Side-chain replacements in a minibinder against a DUF934 protein

The target is a DUF934 domain-containing protein from Gammaproteobacteria.

Target sequence: MPALVKNQEIVADDWLLVDTISDYVPDNAIVPFEHIHSTQATAAWIEGDCEIEEAGEQLARLDLVAVNFPAFADGRGLSAATLLRNRFEFKGELRAIGEIQPDLTPFMRRCGFDAFVLADERAAATAIQCMSSMSDFYQGSVIQPQPPYLRNRST

Starting binder sequence: GFEEELDRVVEELLRYLRERVSDGAEYMKMYRIIAFLRSALAYNMKRLKRLDPELFEREKEAALRSFRNLIKREIDRYVASLQ

The predicted pose of the binder on its target:
């Protein structure tokens, strides 16, 4: 029922999102970041209010970071994504999960998300359509102002 | 403070939206986008105020202006798409 969108296409999801850690953590598990050190996992998920200033170096080493959006009006995860991409130069898959409204995916993409888990294929098709019309001029500086300390801490 | 100023900007933008979109479902679609982006800005500026109060004071007016301009442009684009 959920549909994964990457590169403006619905694709098969080879990852397994888990809420808790067991004795056996599959190689393809996306584990809670708070438990990453107890596992061999290369993917983790975080809440939108994760302190990226503290966690970013560890997160940037992973293959995949998923950011949870717990409610339709909660955009706090956009800041986490922008910081992870820009300050910590995360190169892996940055995935939006949780309550994802298709119409918001263009804004999420501009903040650095490149994968989206939508509720169903209809929502996924809508997200793909919305992302095809996004303007280039709204990157970061307008939706989420880039204070010098967030942008200029790359050294 | 900043959140009260942001609330006033959001009220202005919602009035701008209401004047141009009468259908409830269409209005609520754009409302959700505005609410989502408001929460992102409020959170980021709250964090800035805690970490660097002097920079917060210098940048808060520009942040509000940028937000207002962005949302107004998105409303205009959305309204055009409905016609």

All structures and binding effects here are computed predictions, untested by experiment.

Problem 1. Suppose someone swaps Tyr43→His + Asn44→Ile into the binder. Is that a predicted upgrade for binding?

Solution. No, more of a wash, so the starting design remains the baseline. Both positions lie on binder helix 2. His43 still rests against target Asp49 and Arg76 and adds Ser79, but loses tyrosine's hydrogen bond to the Asp49 backbone. Position 44 trades target Gln144 for Ser79, and binder Arg50 gains a salt bridge to target Glu53. Gains and losses may cancel.

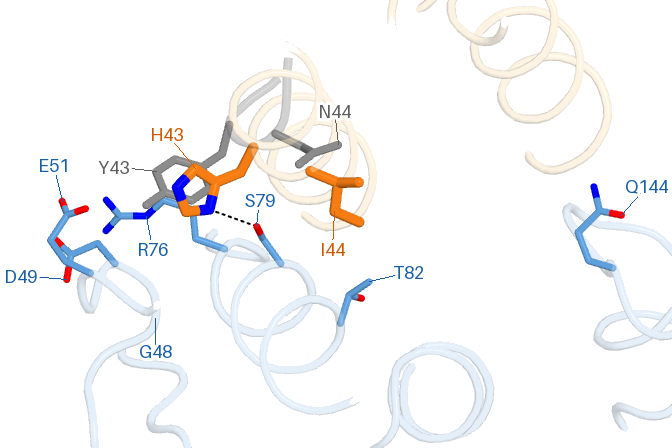
Tyr43→His + Asn44→Ile, with old side chains gray, new ones orange, and target residues including Asp49, Arg76 and Ser79 blue. These views use one predicted model apiece and draw its polar contacts as dashes; the text goes by what most predictions agree on, which may be fewer bonds.

Problem 2. What is the modelled effect of Arg32→Thr + Phe36→Met on binding?

Solution. Unfavourable: binding suffers. On helix 2 of the baseline, Arg32 leans on target Phe72, while Phe36 nestles among target Phe69, Leu78, Leu104 and Met108. The variant cannot be placed reliably. Flexible methionine may fill that hydrophobic pocket less well than a ring, though either replacement could be responsible.

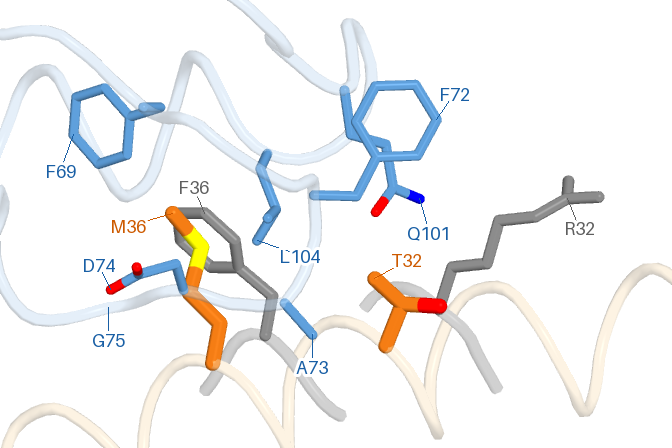
Arg32→Thr + Phe36→Met near target Phe69, Phe72 and Leu104.

Problem 3. Would you expect Arg47→Ala + Arg77→Leu to loosen the binder's hold?

Solution. Yes, the predicted hold loosens greatly. Binder Arg47, on helix 2, forms a salt bridge with target Glu53 and a hydrogen bond with Ser79, neither possible for alanine's side chain. Binder Arg77, on helix 3, has no consistent target partner. That points tentatively to position 47, but the variant yields no dependable bound structure.

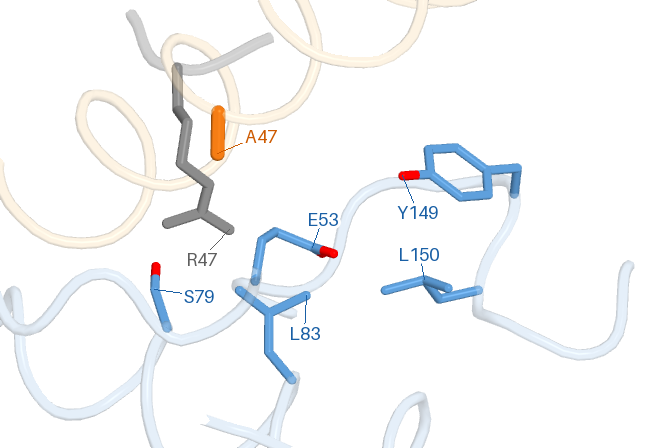
Arg47→Ala beside target Glu53, Ser79 and Leu83.

Problem 4. Is predicted binding lower or higher after Ala40→Val + Arg47→Gln?

Solution. Much lower, and the binder's placement becomes uncertain. Ala40, on binder helix 2, sits against target Gly75 and Leu78, where branched valine may not fit. Glutamine also lacks the charge that pairs binder Arg47 with target Glu53. This round cannot separate the two effects.

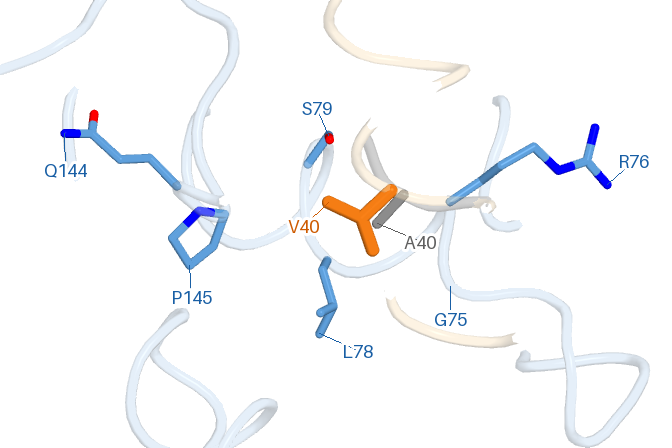
Ala40→Val facing target Gly75, Leu78 and Ser79.

Problem 5. How would you characterise the impact of Ala40→Gly + Leu70→Phe on the bound state?

Solution. The modelled bound state is stabilised, and both replacements enter the baseline. On binder helix 3, Phe70 keeps leucine's contacts with target Tyr138 and Val142 and also reaches Phe107 and Arg110. Binder Gly40 only grazes the target. The larger ring plausibly covers this partly aromatic patch better, while glycine may let helix 2 settle closer, but neither is tested alone. Elsewhere, binder Arg50 gains a salt bridge to target Glu53, and binder Lys29 loses its bridge to target Asp103.

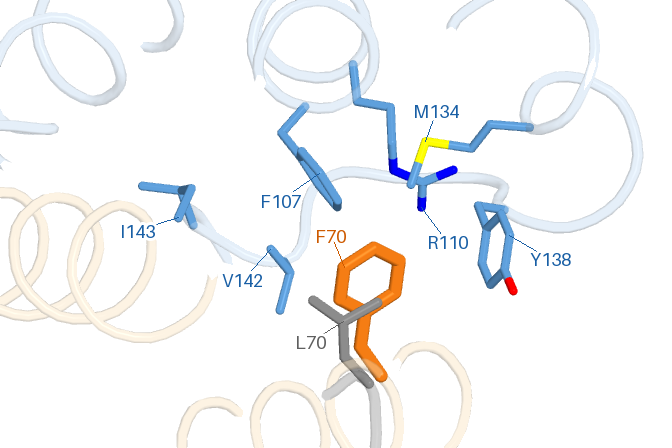
Leu70→Phe among target Phe107, Arg110, Tyr138 and Val142.

Problem 6. What is the net effect on binding when the baseline takes on Tyr43→Arg + Arg77→Met?

Solution. A large predicted loss. Binder Tyr43 lies against target Asp49 and Arg76, so arginine removes a flat ring and may bring like charges together. Binder Arg77 only brushes target Ser133. With no trustworthy structure for the variant, the cause stays open.

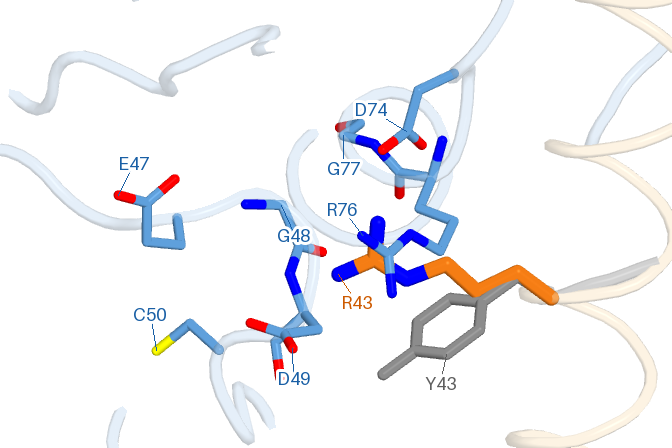
Tyr43→Arg, overlaid on the baseline's pose, near target Asp49 and Arg76.

Problem 7. Suppose the binder receives Leu37→Asp + Leu51→Ile. Is that an upgrade?

Solution. No, it is a steep predicted downgrade. Leu37, on binder helix 2, meets target Phe107 and Val142, whereas aspartate makes only glancing contacts. The binder shifts, and its Phe70 loses target Val142. Binder position 51 touches target Glu53 either way, so a charge on a hydrophobic surface is the likelier cause.

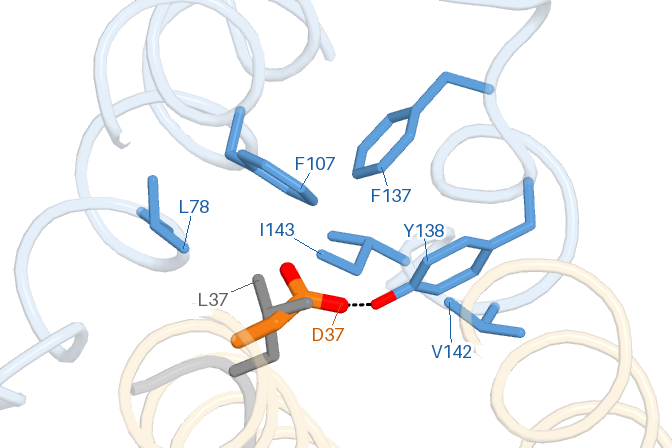
Leu37→Asp near target Leu78, Phe107, Tyr138 and Val142.

Problem 8. How does Phe36→Leu + Phe70→Met affect computed binding?

Solution. Very unfavourably: binding suffers badly, and no convincing complex emerges. The binder gives up one ring in the target's Leu78 and Leu104 pocket and another against target Phe107 and Tyr138. Both new side chains are hydrophobic, suggesting that size or shape also matters at one site or both.

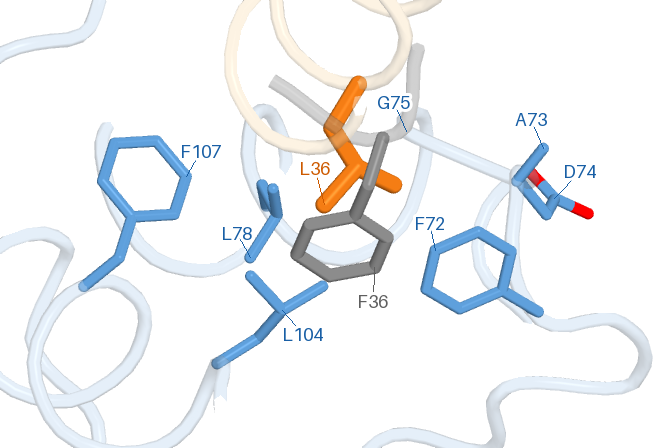
Phe36→Leu beside target Leu78, Leu104 and Phe107.

Problem 9. Would you expect Phe36→Tyr + Glu74→Trp to loosen the hold on the target?

Solution. Yes, the modelled hold loosens sharply. Binder Tyr36 hydrogen-bonds to the backbone of target Ala71 and Ala73 but loses Phe69, Leu78 and Met108, as though its hydroxyl draws the ring out of the pocket. Binder Ser39 also loses its hydrogen bond to the target's Ala73 backbone. On binder helix 3, Trp74 contacts target Phe107 as glutamate does, though it may still share the blame.

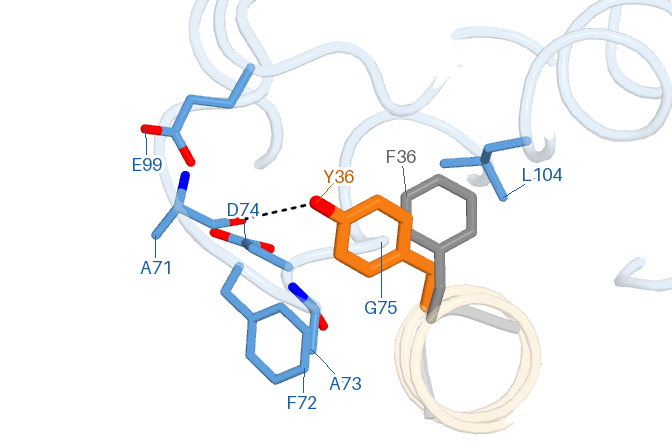
Phe36→Tyr with target Ala71, Ala73, Asp74 and Leu104.

Problem 10. Is binding expected to be lower or higher after Ile33→Glu + Phe36→Gln?

Solution. Far lower. Ile33, on binder helix 2, covers target Leu104 and Phe107, next to the pocket holding binder Phe36. The variant's position is unresolved, but charged and polar groups would probably shed water here without finding good partners.

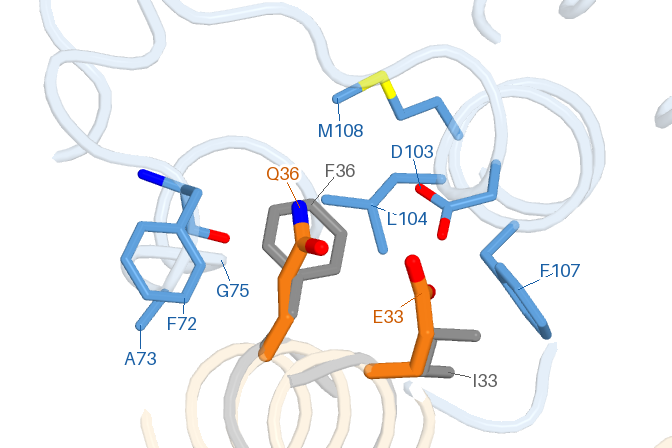
Ile33→Glu + Phe36→Gln, overlaid on the baseline's pose, near target Leu104, Phe107 and Met108.

Problem 11. What impact does Lys29→Tyr + Arg77→Met have on the bound state?

Solution. It is predicted to be strongly destabilised. Lys29, on binder helix 2, only skims target Asp103, while tyrosine lies against it and forms a hydrogen bond. Binder position 77 loses its faint contact with target Ser133. These contacts do not explain so large a drop, although every round that removes Arg77 fares badly.

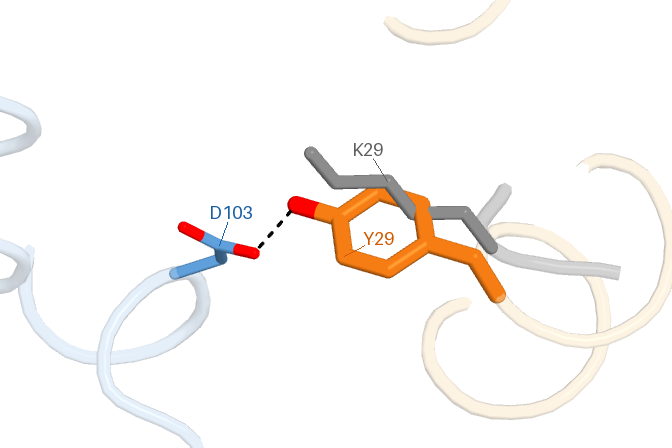
Lys29→Tyr beside target Asp103.

Problem 12. What is the net effect on binding of altering the baseline with Phe36→Asn?

Solution. A heavy computed loss, with no reliable bound arrangement. This lone replacement isolates the importance of binder Phe36. Small, polar asparagine presumably cannot fill the space among target Phe69, Leu78, Leu104 and Met108.

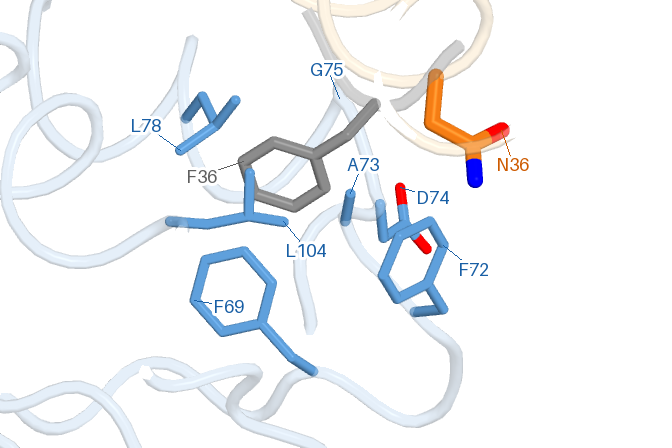
Phe36→Asn among target Phe69, Leu78 and Leu104.

Problem 13. Suppose someone swaps in Leu51→Tyr. Is that an upgrade for binding?

Solution. Yes, a predicted upgrade, and it joins the baseline. Tyr51, on binder helix 2, keeps leucine's contact with target Glu53 and adds a hydrogen bond to target Glu51. A ring bearing a hydrogen-bond donor seems to suit this acidic patch. Meanwhile, binder Met45 meets target Pro145, and binder Arg50 loses its salt bridge to target Glu53.

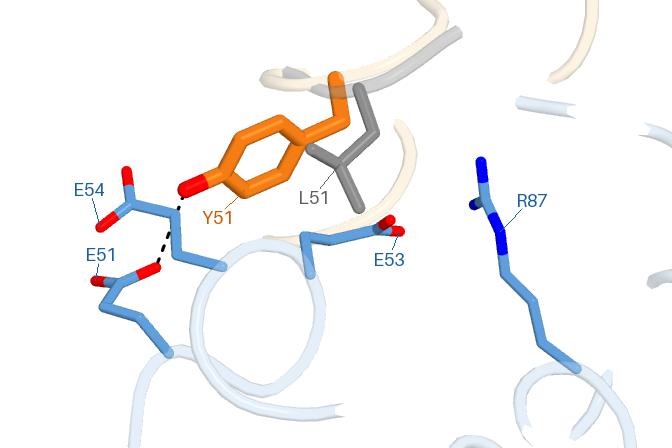
Leu51→Tyr near target Glu51 and Glu53.

Problem 14. How would you characterise the effect of Lys29→Arg + Ser66→Arg on binding?

Solution. Favourable: modelled binding improves, and both replacements are carried forward. Binder Lys29 touches target Asp103, but arginine forms a salt bridge with it, perhaps through its longer reach. Binder position 66 merely exchanges a light contact with target Val142 for others with Gln144 and Pro145. The bridge is the more evident explanation, though it is not isolated.

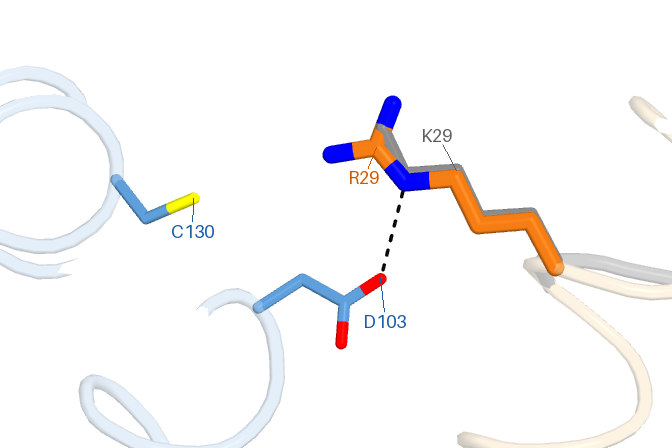
Lys29→Arg with target Asp103 and Cys130.

Problem 15. Would you expect Tyr43→His alone to loosen the baseline's hold?

Solution. Yes, it is predicted to loosen. Either ring contacts target Asp49 and Arg76, so the contacts offer no clear reason. The same replacement is neutral in round 1, where Asn44→Ile or the different baseline may mask a cost.

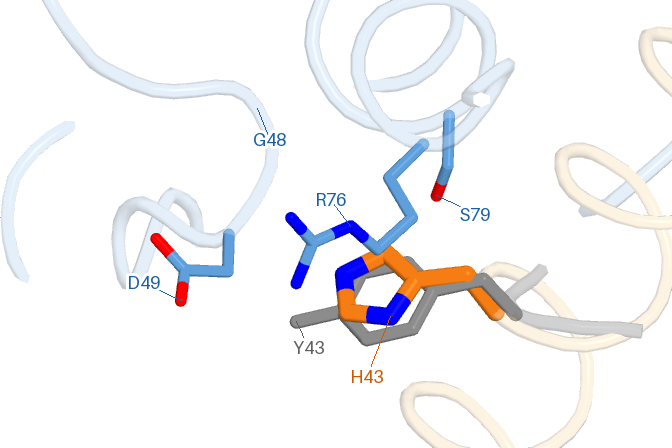
Tyr43→His beside target Asp49 and Arg76.

Problem 16. Is computed binding lower or higher after Arg32→Lys + Tyr43→His?

Solution. Lower, so the baseline stands. Binder Lys32 retains target Phe72, and binder His43 retains target Asp49 and Arg76. Binder Ser39 trades its hydrogen bond to the target's Ala73 backbone for contact with Asp74. Because histidine alone is already unfavourable, lysine cannot be assigned a cost.

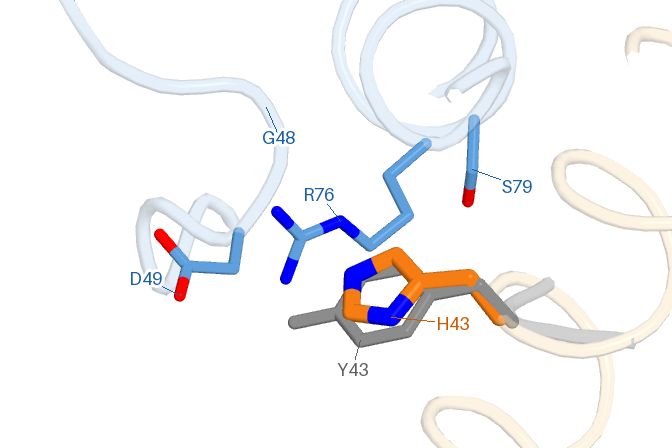
Tyr43→His with target Gly48, Asp49, Arg76 and Ser79.

The best design overall comes from round 14 and carries Lys29→Arg + Ala40→Gly + Leu51→Tyr + Ser66→Arg + Leu70→Phe. It is predicted to bind far better than the start, and its interface is modelled with confidence.

Final binder sequence: GFEEELDRVVEELLRYLRERVSDGAEYMRMYRIIAFLRSGLAYNMKRLKRYDPELFEREKEAALRRFRNFIKREIDRYVASLQ

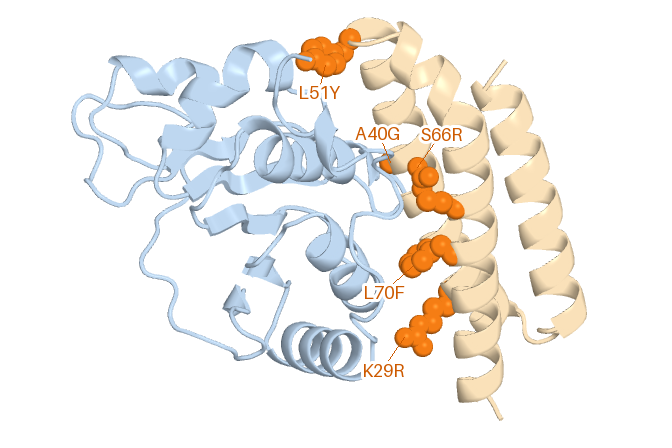
The whole final complex, with the target pale blue, the binder pale orange, and side chains that differ from the start as orange spheres.

The predictions favour a hydrophobic centre on binder helix 2. Phe36 fills the pocket of target Phe69, Leu78, Leu104 and Met108, while binder Ile33 and Leu37 cover target Phe107. Binder Phe70 extends this surface from helix 3 and is favoured together with a minimal residue, glycine, at position 40.

Around that centre, the models favour positive side chains facing the target's acids: binder Arg29, Arg47 and Arg50 pair with target Asp103, Glu53 and Glu51, respectively. Binder Ser39 hydrogen-bonds to the target backbone, and binder Asn44 to target Ser79. Tyrosine is preferred over histidine at binder position 43 and over leucine at 51, although Tyr51's hydrogen bond is absent from the final model.

The predictions argue most clearly against replacing binder Phe36, since even variants with leucine, methionine or tyrosine there lose ground. On the weaker evidence of paired replacements, they also disfavour acids at binder positions 33 and 37, extra bulk at 40, and the loss of Arg47 or Arg77.